Substitutions in a minibinder against a general stress protein

The target is the general stress protein FMN-binding split barrel domain-containing protein from Bacteroidota.

Target sequence: MKLTNAAREIMSAAGTCALITLDEEGRPRVRAMDPFAPEGDFTVWFGTNSKSRKVNQIENDPRVTLYYLDGDASGYVMIHGTAQLINDPFEKEKRWKDAWEAFYKDKTEDYLLIKVSPIWMEVSSTSRGIYGDTITWQPPKVLFESVP

Starting minibinder sequence: GKSMTLSEQKEVLEKFFDEVLKLAEEKGKDTSKIEALQKMLKFNDDILFFVAKLTKFKEEILQ

This is the structural model for those sequences.
Amino acid sequence: MKLTNAAREIMSAAGTCALITLDEEGRPRVRAMDPFAPEGDFTVWFGTNSKSRKVNQIENDPRVTLYYLDGDASGYVMIHGTAQLINDPFEKEKRWKDAWEAFYKDKTEDYLLIKVSPIWMEVSSTSRGIYGDTITWQPPKVLFESVP
Amino acid sequence: GKSMTLSEQKEVLEKFFDEVLKLAEEKGKDTSKIEALQKMLKFNDDILFFVAKLTKFKEEILQ
Repeated sequence: MKLTNAAREIMSAAGTCALITLDEEGRPRVRAMDPFAPEGDFTVWFGTNSKSRKVNQIENDPRVTLYYLDGDASGYVMIHGTAQLINDPFEKEKRWKDAWEAFYKDKTEDYLLIKVSPIWMEVSSTSRGIYGDTITWQPPKVLFESVP
Repeated sequence: GKSMTLSEQKEVLEKFFDEVLKLAEEKGKDTSKIEALQKMLKFNDDILFFVAKLTKFKEEILQ
């Protein structure tokens, strides 16, 4: 099985993920999020409250990590990427769930998108036969951008 | 304007919790996982995560 196929299965089975941002002192901050399904290039989108702490953190430092624990706990996907805050009405309309209407009465002011563009990801899954290096335990990686 | 504060969003979410708990009780389903999730609201401000989890609980109760 290709690593990217396994990653999509793991991300789908997890349903939610952790989003890790950096605070103004460079310390990681973590919370659970409801992501949209990854795009063909593994871009991941989130909706969020425009006044949340994570938005301020991303404005200051766009480096983020996503973590998806597989539903059977036998593996994970970790995505290292760059976040952009997107306020474009076309993108916000495209990425909307009807259940959110009660929470976002003023979509212009209250609702913001986070677009995470992946740089690389790690994939581990013992149930899918995807193992780490036998000495270091480092899982296999998928690279999305040129790494200098 | 008509913007919502985080506190107002949490109030709407508490009403959604009450709805799902009431539905679970009416259908004779276990409420303990829903109650545990509700307690996390004191420590977590990420509204859409809770909306996703409650929506899934509601769907499971109605199946």

All structures and binding effects described here are predicted by computation rather than measured in a laboratory.

The first trial makes D46F in the starting sequence, the initial working design. Under this variant, interaction with the target is predicted to be strongly disfavoured. Binder Asp46 sits in a loop, lies against target Arg31 and Met33, and forms a salt bridge with target Lys54. With phenylalanine, the binder has no reliable placement. A bulky, uncharged ring probably cannot replace a carboxylate among these basic residues.

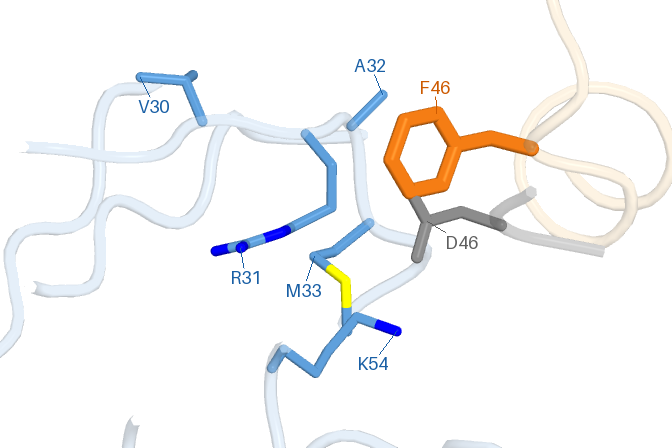
D46F near target Arg31, Met33 and Lys54, with the old side chain in gray, the new one in orange and target residues in blue. In every panel, a dashed line is a polar contact in that particular model; some don't hold up in repeat predictions, and the text doesn't count them.

For L48K, the predicted consequence for complex formation is a large loss. Leu48, in the binder's third helix, nestles against target Gly47, Trp100 and Tyr104, whereas the lysine variant yields no dependable complex. The likely cost is that of drawing a charged group out of water into a largely aromatic site.

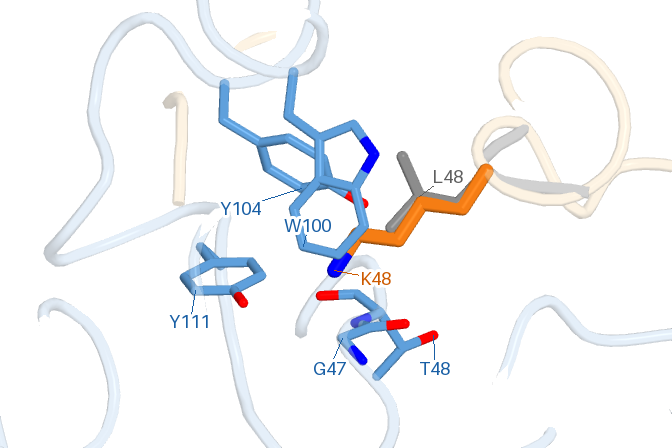
L48K overlaid on the earlier design's pose, with target Gly47, Trp100 and Tyr104.

When N44S is introduced, the modelled complex is tighter, and this variant becomes the working design. Neither asparagine nor serine at this loop position keeps a steady contact with the target, but the neighbours gain some. Binder Asp45 now rests against target Ser52 and hydrogen bonds to the backbone of target Arg53, while binder Asp46 hydrogen bonds to target Thr48. The smaller side chain may let the loop present its aspartates more favourably.

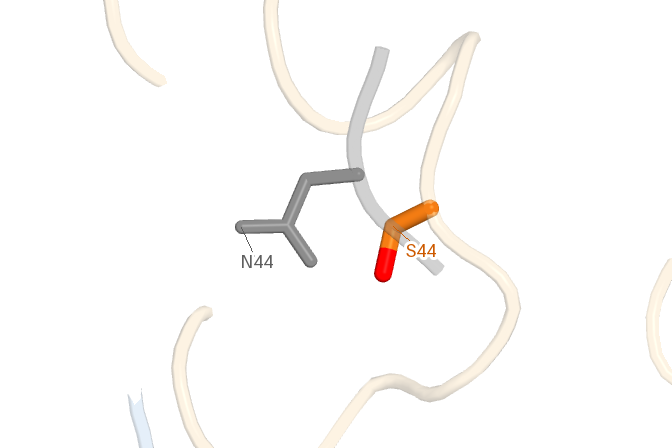
N44S, with no target residue near enough to be drawn.

Introduced into this binder, F49K is a large setback for predicted binding. Phe49, in the binder's third helix, covers target Thr16, Ala32 and Met33. With lysine, no convincing bound arrangement emerges, which suggests that this mostly nonpolar patch suits a broad ring better than a flexible, charged chain.

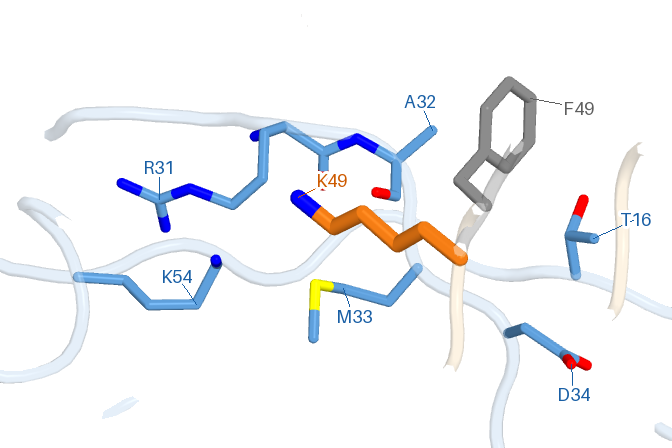
F49K overlaid on the earlier design's pose, with target Thr16, Ala32 and Met33.

Under the V12S variant, interaction with the target is expected to be disfavoured. Val12, in the binder's first helix, touches target Phe103, and serine does too, although a small polar group is presumably a poorer partner for the ring. Farther away, binder Asp45 loses its contact with target Ser52, and binder Asp45 and Asp46 lose their hydrogen bonds to the target backbone.

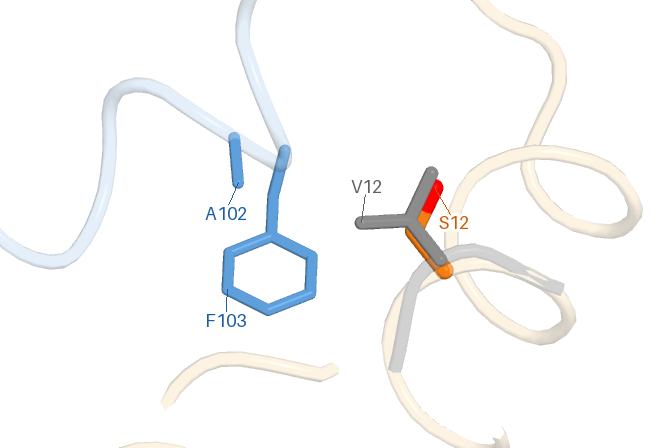
V12S beside target Ala102 and Phe103.

D45S brings a large loss in predicted complex formation. In the binder's loop, Asp45 lies against target Ser52 and Arg53, holding the arginine by both a salt bridge and a hydrogen bond to its backbone. The serine variant cannot be placed with confidence. Serine can form hydrogen bonds, but it probably lacks the charge and reach needed here.

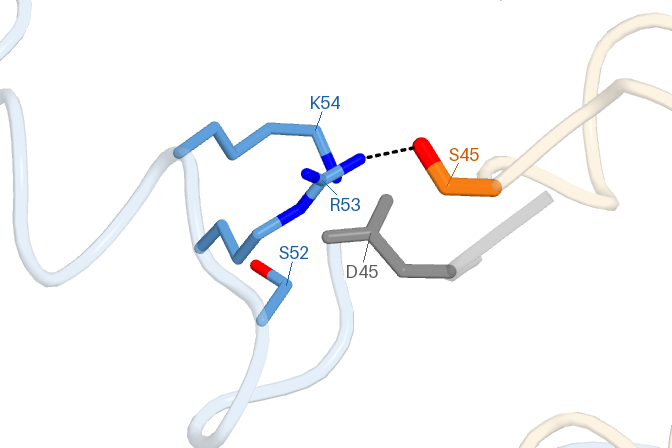
D45S beside target Ser52, Arg53 and Lys54.

When L48R is introduced, the computed complex is weaker. Arginine keeps the leucine's contacts with target Gly47, Trp100 and Tyr104, reaches target Thr48 and Tyr111, and hydrogen bonds to target Asn49 and Tyr104. Binder Gln9 and Val51 also gain contacts, but binder Ser3 and Met4 lose their hydrogen bonds to target Asp110. Burying a charge is plausibly costly, as with lysine, and arginine's hydrogen bonds may repay only part of that cost.

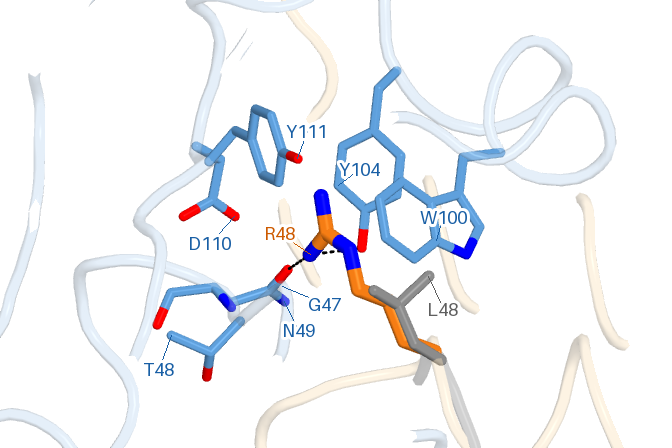
L48R among target Gly47, Asn49, Trp100, Tyr104 and Tyr111.

Introduced into the working design, D45Q is a severe setback for modelled binding. Glutamine offers a polar amide but cannot reproduce the salt bridge from binder Asp45 to target Arg53, and the variant finds no reliable position on the target. Polarity alone appears insufficient.

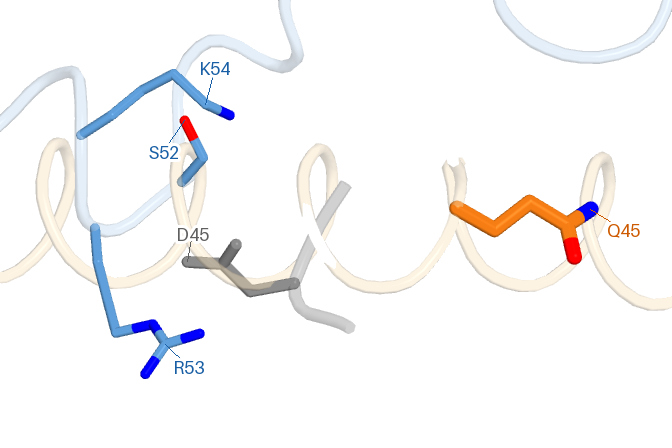
D45Q overlaid on the earlier design's pose, with target Ser52, Arg53 and Lys54.

Under L13Y, the predicted interaction is heavily disfavoured. Leu13, in the binder's first helix, leans on target Phe103, while tyrosine leaves the complex poorly defined. Its larger, stiffer ring and hydroxyl group may not fit the space that leucine fills.

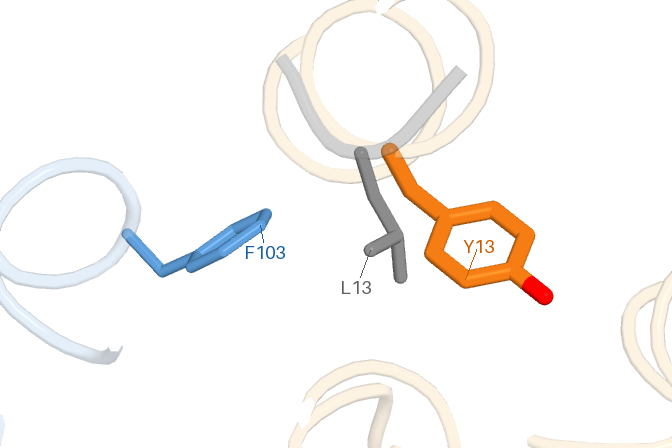
L13Y beside target Phe103.

The computed effect of Q9H on complex formation is a large loss. From the binder's first helix, Gln9 bridges target Asn49 and the backbone of target Phe103 with hydrogen bonds. The histidine variant gives no trustworthy bound structure, perhaps because its ring cannot place a donor and an acceptor where the amide does.

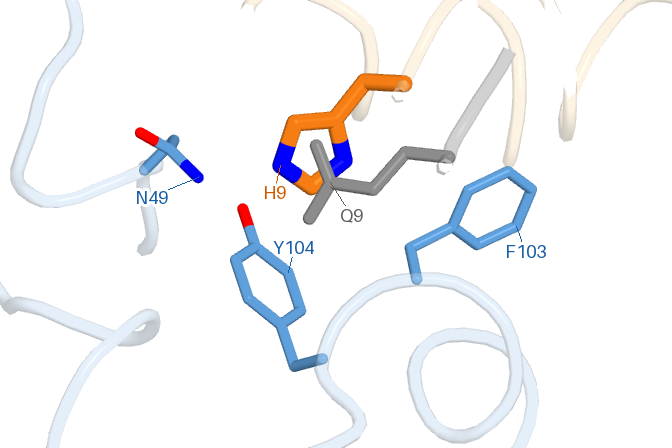
Q9H near target Asn49, Phe103 and Tyr104.

When D45Y is introduced, the complex is predicted to be much weaker. A large neutral ring replaces the binder carboxylate that pairs with target Arg53, and the binding arrangement becomes uncertain. Bulk may contribute, but loss of charge is what this substitution shares with serine and glutamine.

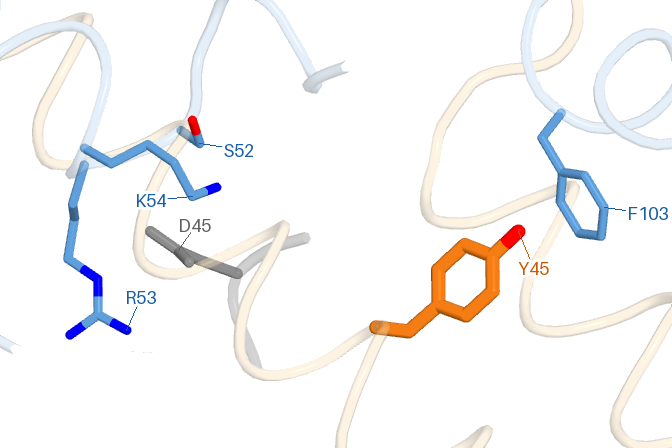
D45Y overlaid on the earlier design's pose, with target Ser52, Arg53, Lys54 and Phe103.

Placed in this binder, D45R is a major setback for expected binding. The aspartate's salt bridge to target Arg53 is no longer possible, and no credible complex is obtained. Reversing the charge probably adds repulsion from target Arg53 and Lys54.

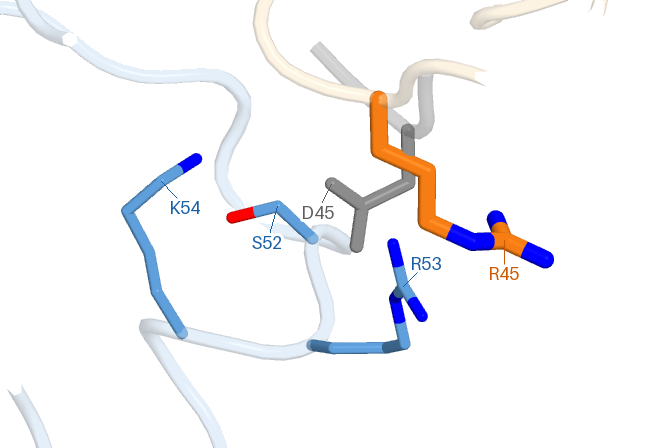
D45R overlaid on the earlier design's pose, with target Ser52, Arg53 and Lys54.

Under the S3L variant, the modelled interaction is strongly disfavoured. Ser3, in the binder's N-terminal loop, touches target Glu109 and hydrogen bonds to target Asp110. Leucine lies against target Asp106 and Glu109 but makes no such bond. This acidic patch seems to prefer a hydroxyl group to a hydrocarbon that shields it from water.

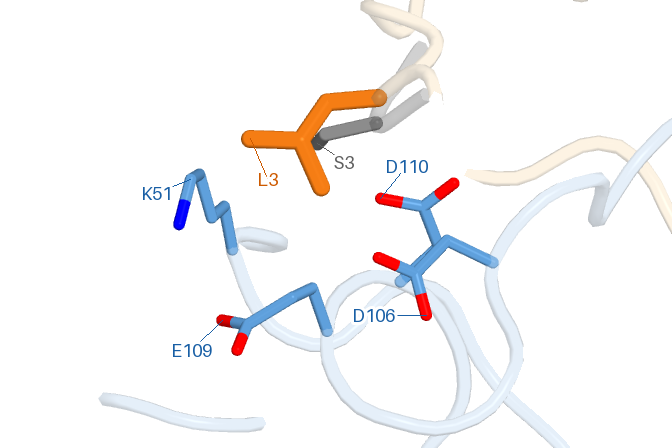
S3L near target Asp106, Glu109 and Asp110.

For Q9L, the predicted result is a large loss in complex formation. Leucine's side chain cannot make the hydrogen bonds that binder Gln9 forms with target Asn49 and the Phe103 backbone, and the variant's position on the target is left in doubt. Taken with histidine, this suggests that both the polarity and the geometry of the amide matter.

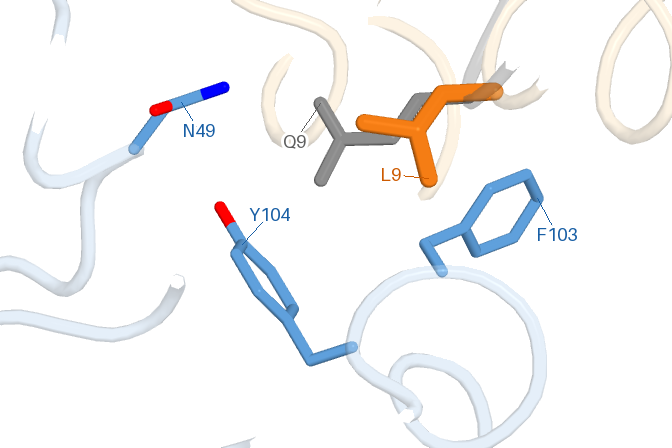
Q9L near target Asn49, Phe103 and Tyr104.

When M4F is introduced, the computed complex is weaker. Met4, in the binder's N-terminal loop, contacts target Phe103 and Lys105, and its backbone hydrogen bonds to target Asp110. Phenylalanine keeps these interactions, adds packing with target Tyr104 and Asp110, and makes a backbone hydrogen bond to target Asn49. However, binder Ser3 loses its bond to target Asp110, and binder Asp45 trades its hold on target Ser52 and the Arg53 backbone for target Arg31 and Lys54. The local gains may come at the price of a poorer fit elsewhere.

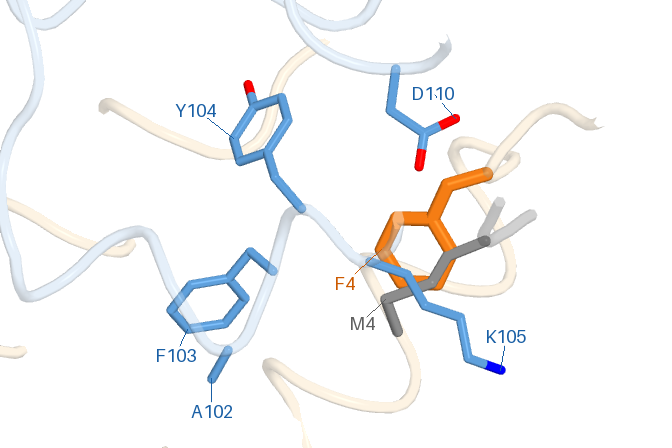
M4F among target Phe103, Tyr104, Lys105 and Asp110.

Introduced into this binder, T55E is an improvement for predicted binding, and it joins N44S in the working design. Thr55, in the binder's third helix, has no lasting contact with the target, and glutamate only grazes target Ala99. The contacts do not explain the gain.

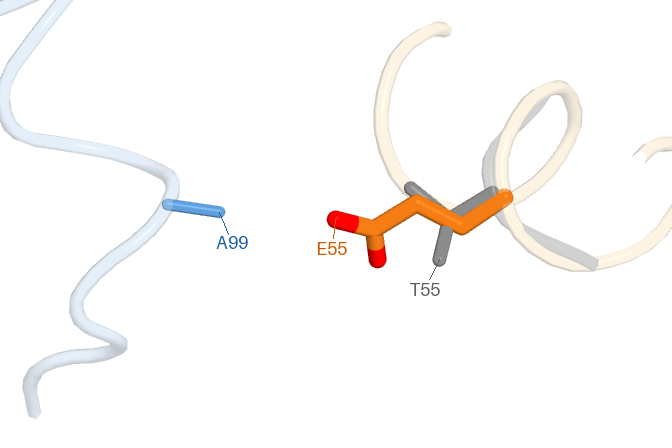
T55E near target Ala99.

Under G1F, the expected interaction is strongly disfavoured. Gly1, at the binder's N terminus, just brushes target Lys105 and Asp106, whereas phenylalanine settles against Asp106. Binder Asp45 meanwhile gains bonds to target Arg31 and Lys54, but loses its packing with target Ser52 and Arg53 and its hydrogen bond to the Arg53 backbone. As with M4F, a ring near the terminus may shift how the whole binder sits.

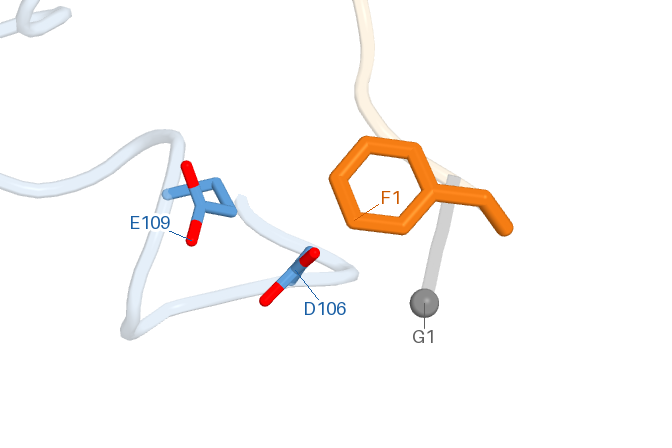
G1F near target Asp106 and Glu109, with the earlier binder overlaid on the new pose.

D45Q, tried again with Glu55 now in the binder, brings a large loss in modelled complex formation. The charge that pairs with target Arg53 is removed, and once more no dependable complex emerges. The added glutamate apparently cannot stand in for binder Asp45.

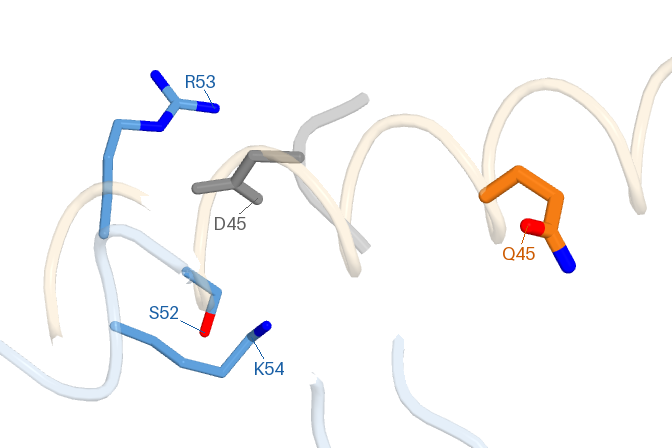
D45Q overlaid on the earlier design's pose, beside target Ser52, Arg53 and Lys54.

When I47M is introduced, the predicted complex is much weaker. Ile47, in the loop before the binder's third helix, rests on target Phe103, as does methionine. Yet the backbone of binder Met4 loses its hydrogen bond to target Asp110, and binder Asp46 loses its packing with target Asn49. The branched isoleucine may steady the loop better than flexible methionine, though these changes hardly account for so large an effect.

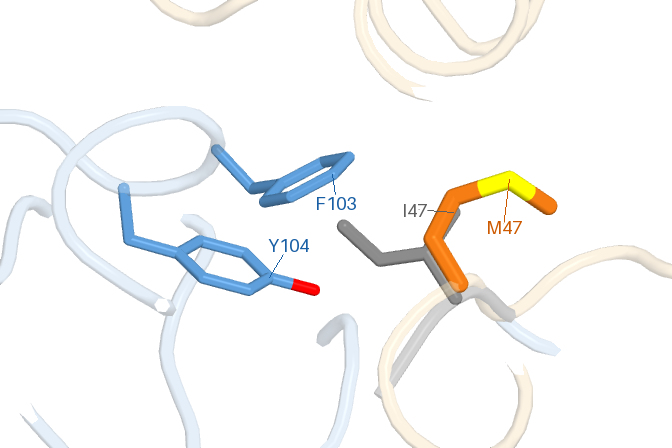
I47M beside target Phe103 and Tyr104.

The best design overall carries N44S and T55E. It is predicted to bind far better than the starting design, with moderate confidence in the modelled interface.

Final minibinder sequence: GKSMTLSEQKEVLEKFFDEVLKLAEEKGKDTSKIEALQKMLKFSDDILFFVAKLEKFKEEILQ

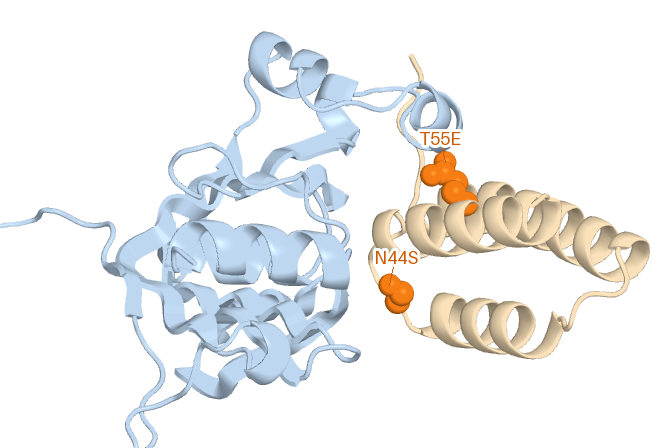
The whole final complex, with the target in pale blue, the binder in pale orange and the side chains from N44S and T55E as orange spheres.

The predictions favour a binder that combines nonpolar packing with well-placed polar groups. Binder Met4, Val12, Leu13, Ile47 and Val51 gather around target Phe103. Binder Leu48 supplies an aliphatic side chain for target Trp100 and Tyr104, and binder Phe49 a ring for target Thr16, Ala32 and Met33. Aspartates at binder positions 45 and 46 pair with target Arg53 and Lys54, the amide of binder Gln9 links target Asn49 to the Phe103 backbone, and the hydroxyl of binder Ser3 meets target Asp110. Serine at binder position 44 and glutamate at 55 are also favoured, despite making little or no direct contact.

The same predictions argue against replacing either aspartate with a side chain lacking negative charge, putting positive charge at binder position 48 or 49, giving up the hydrogen bonds at 3 and 9, or adding aromatic bulk at 1, 4 or 13. They also disfavour a small polar residue at 12 and methionine at 47, which suggests that the surface around target Phe103 wants side chains that are both nonpolar and suitably shaped.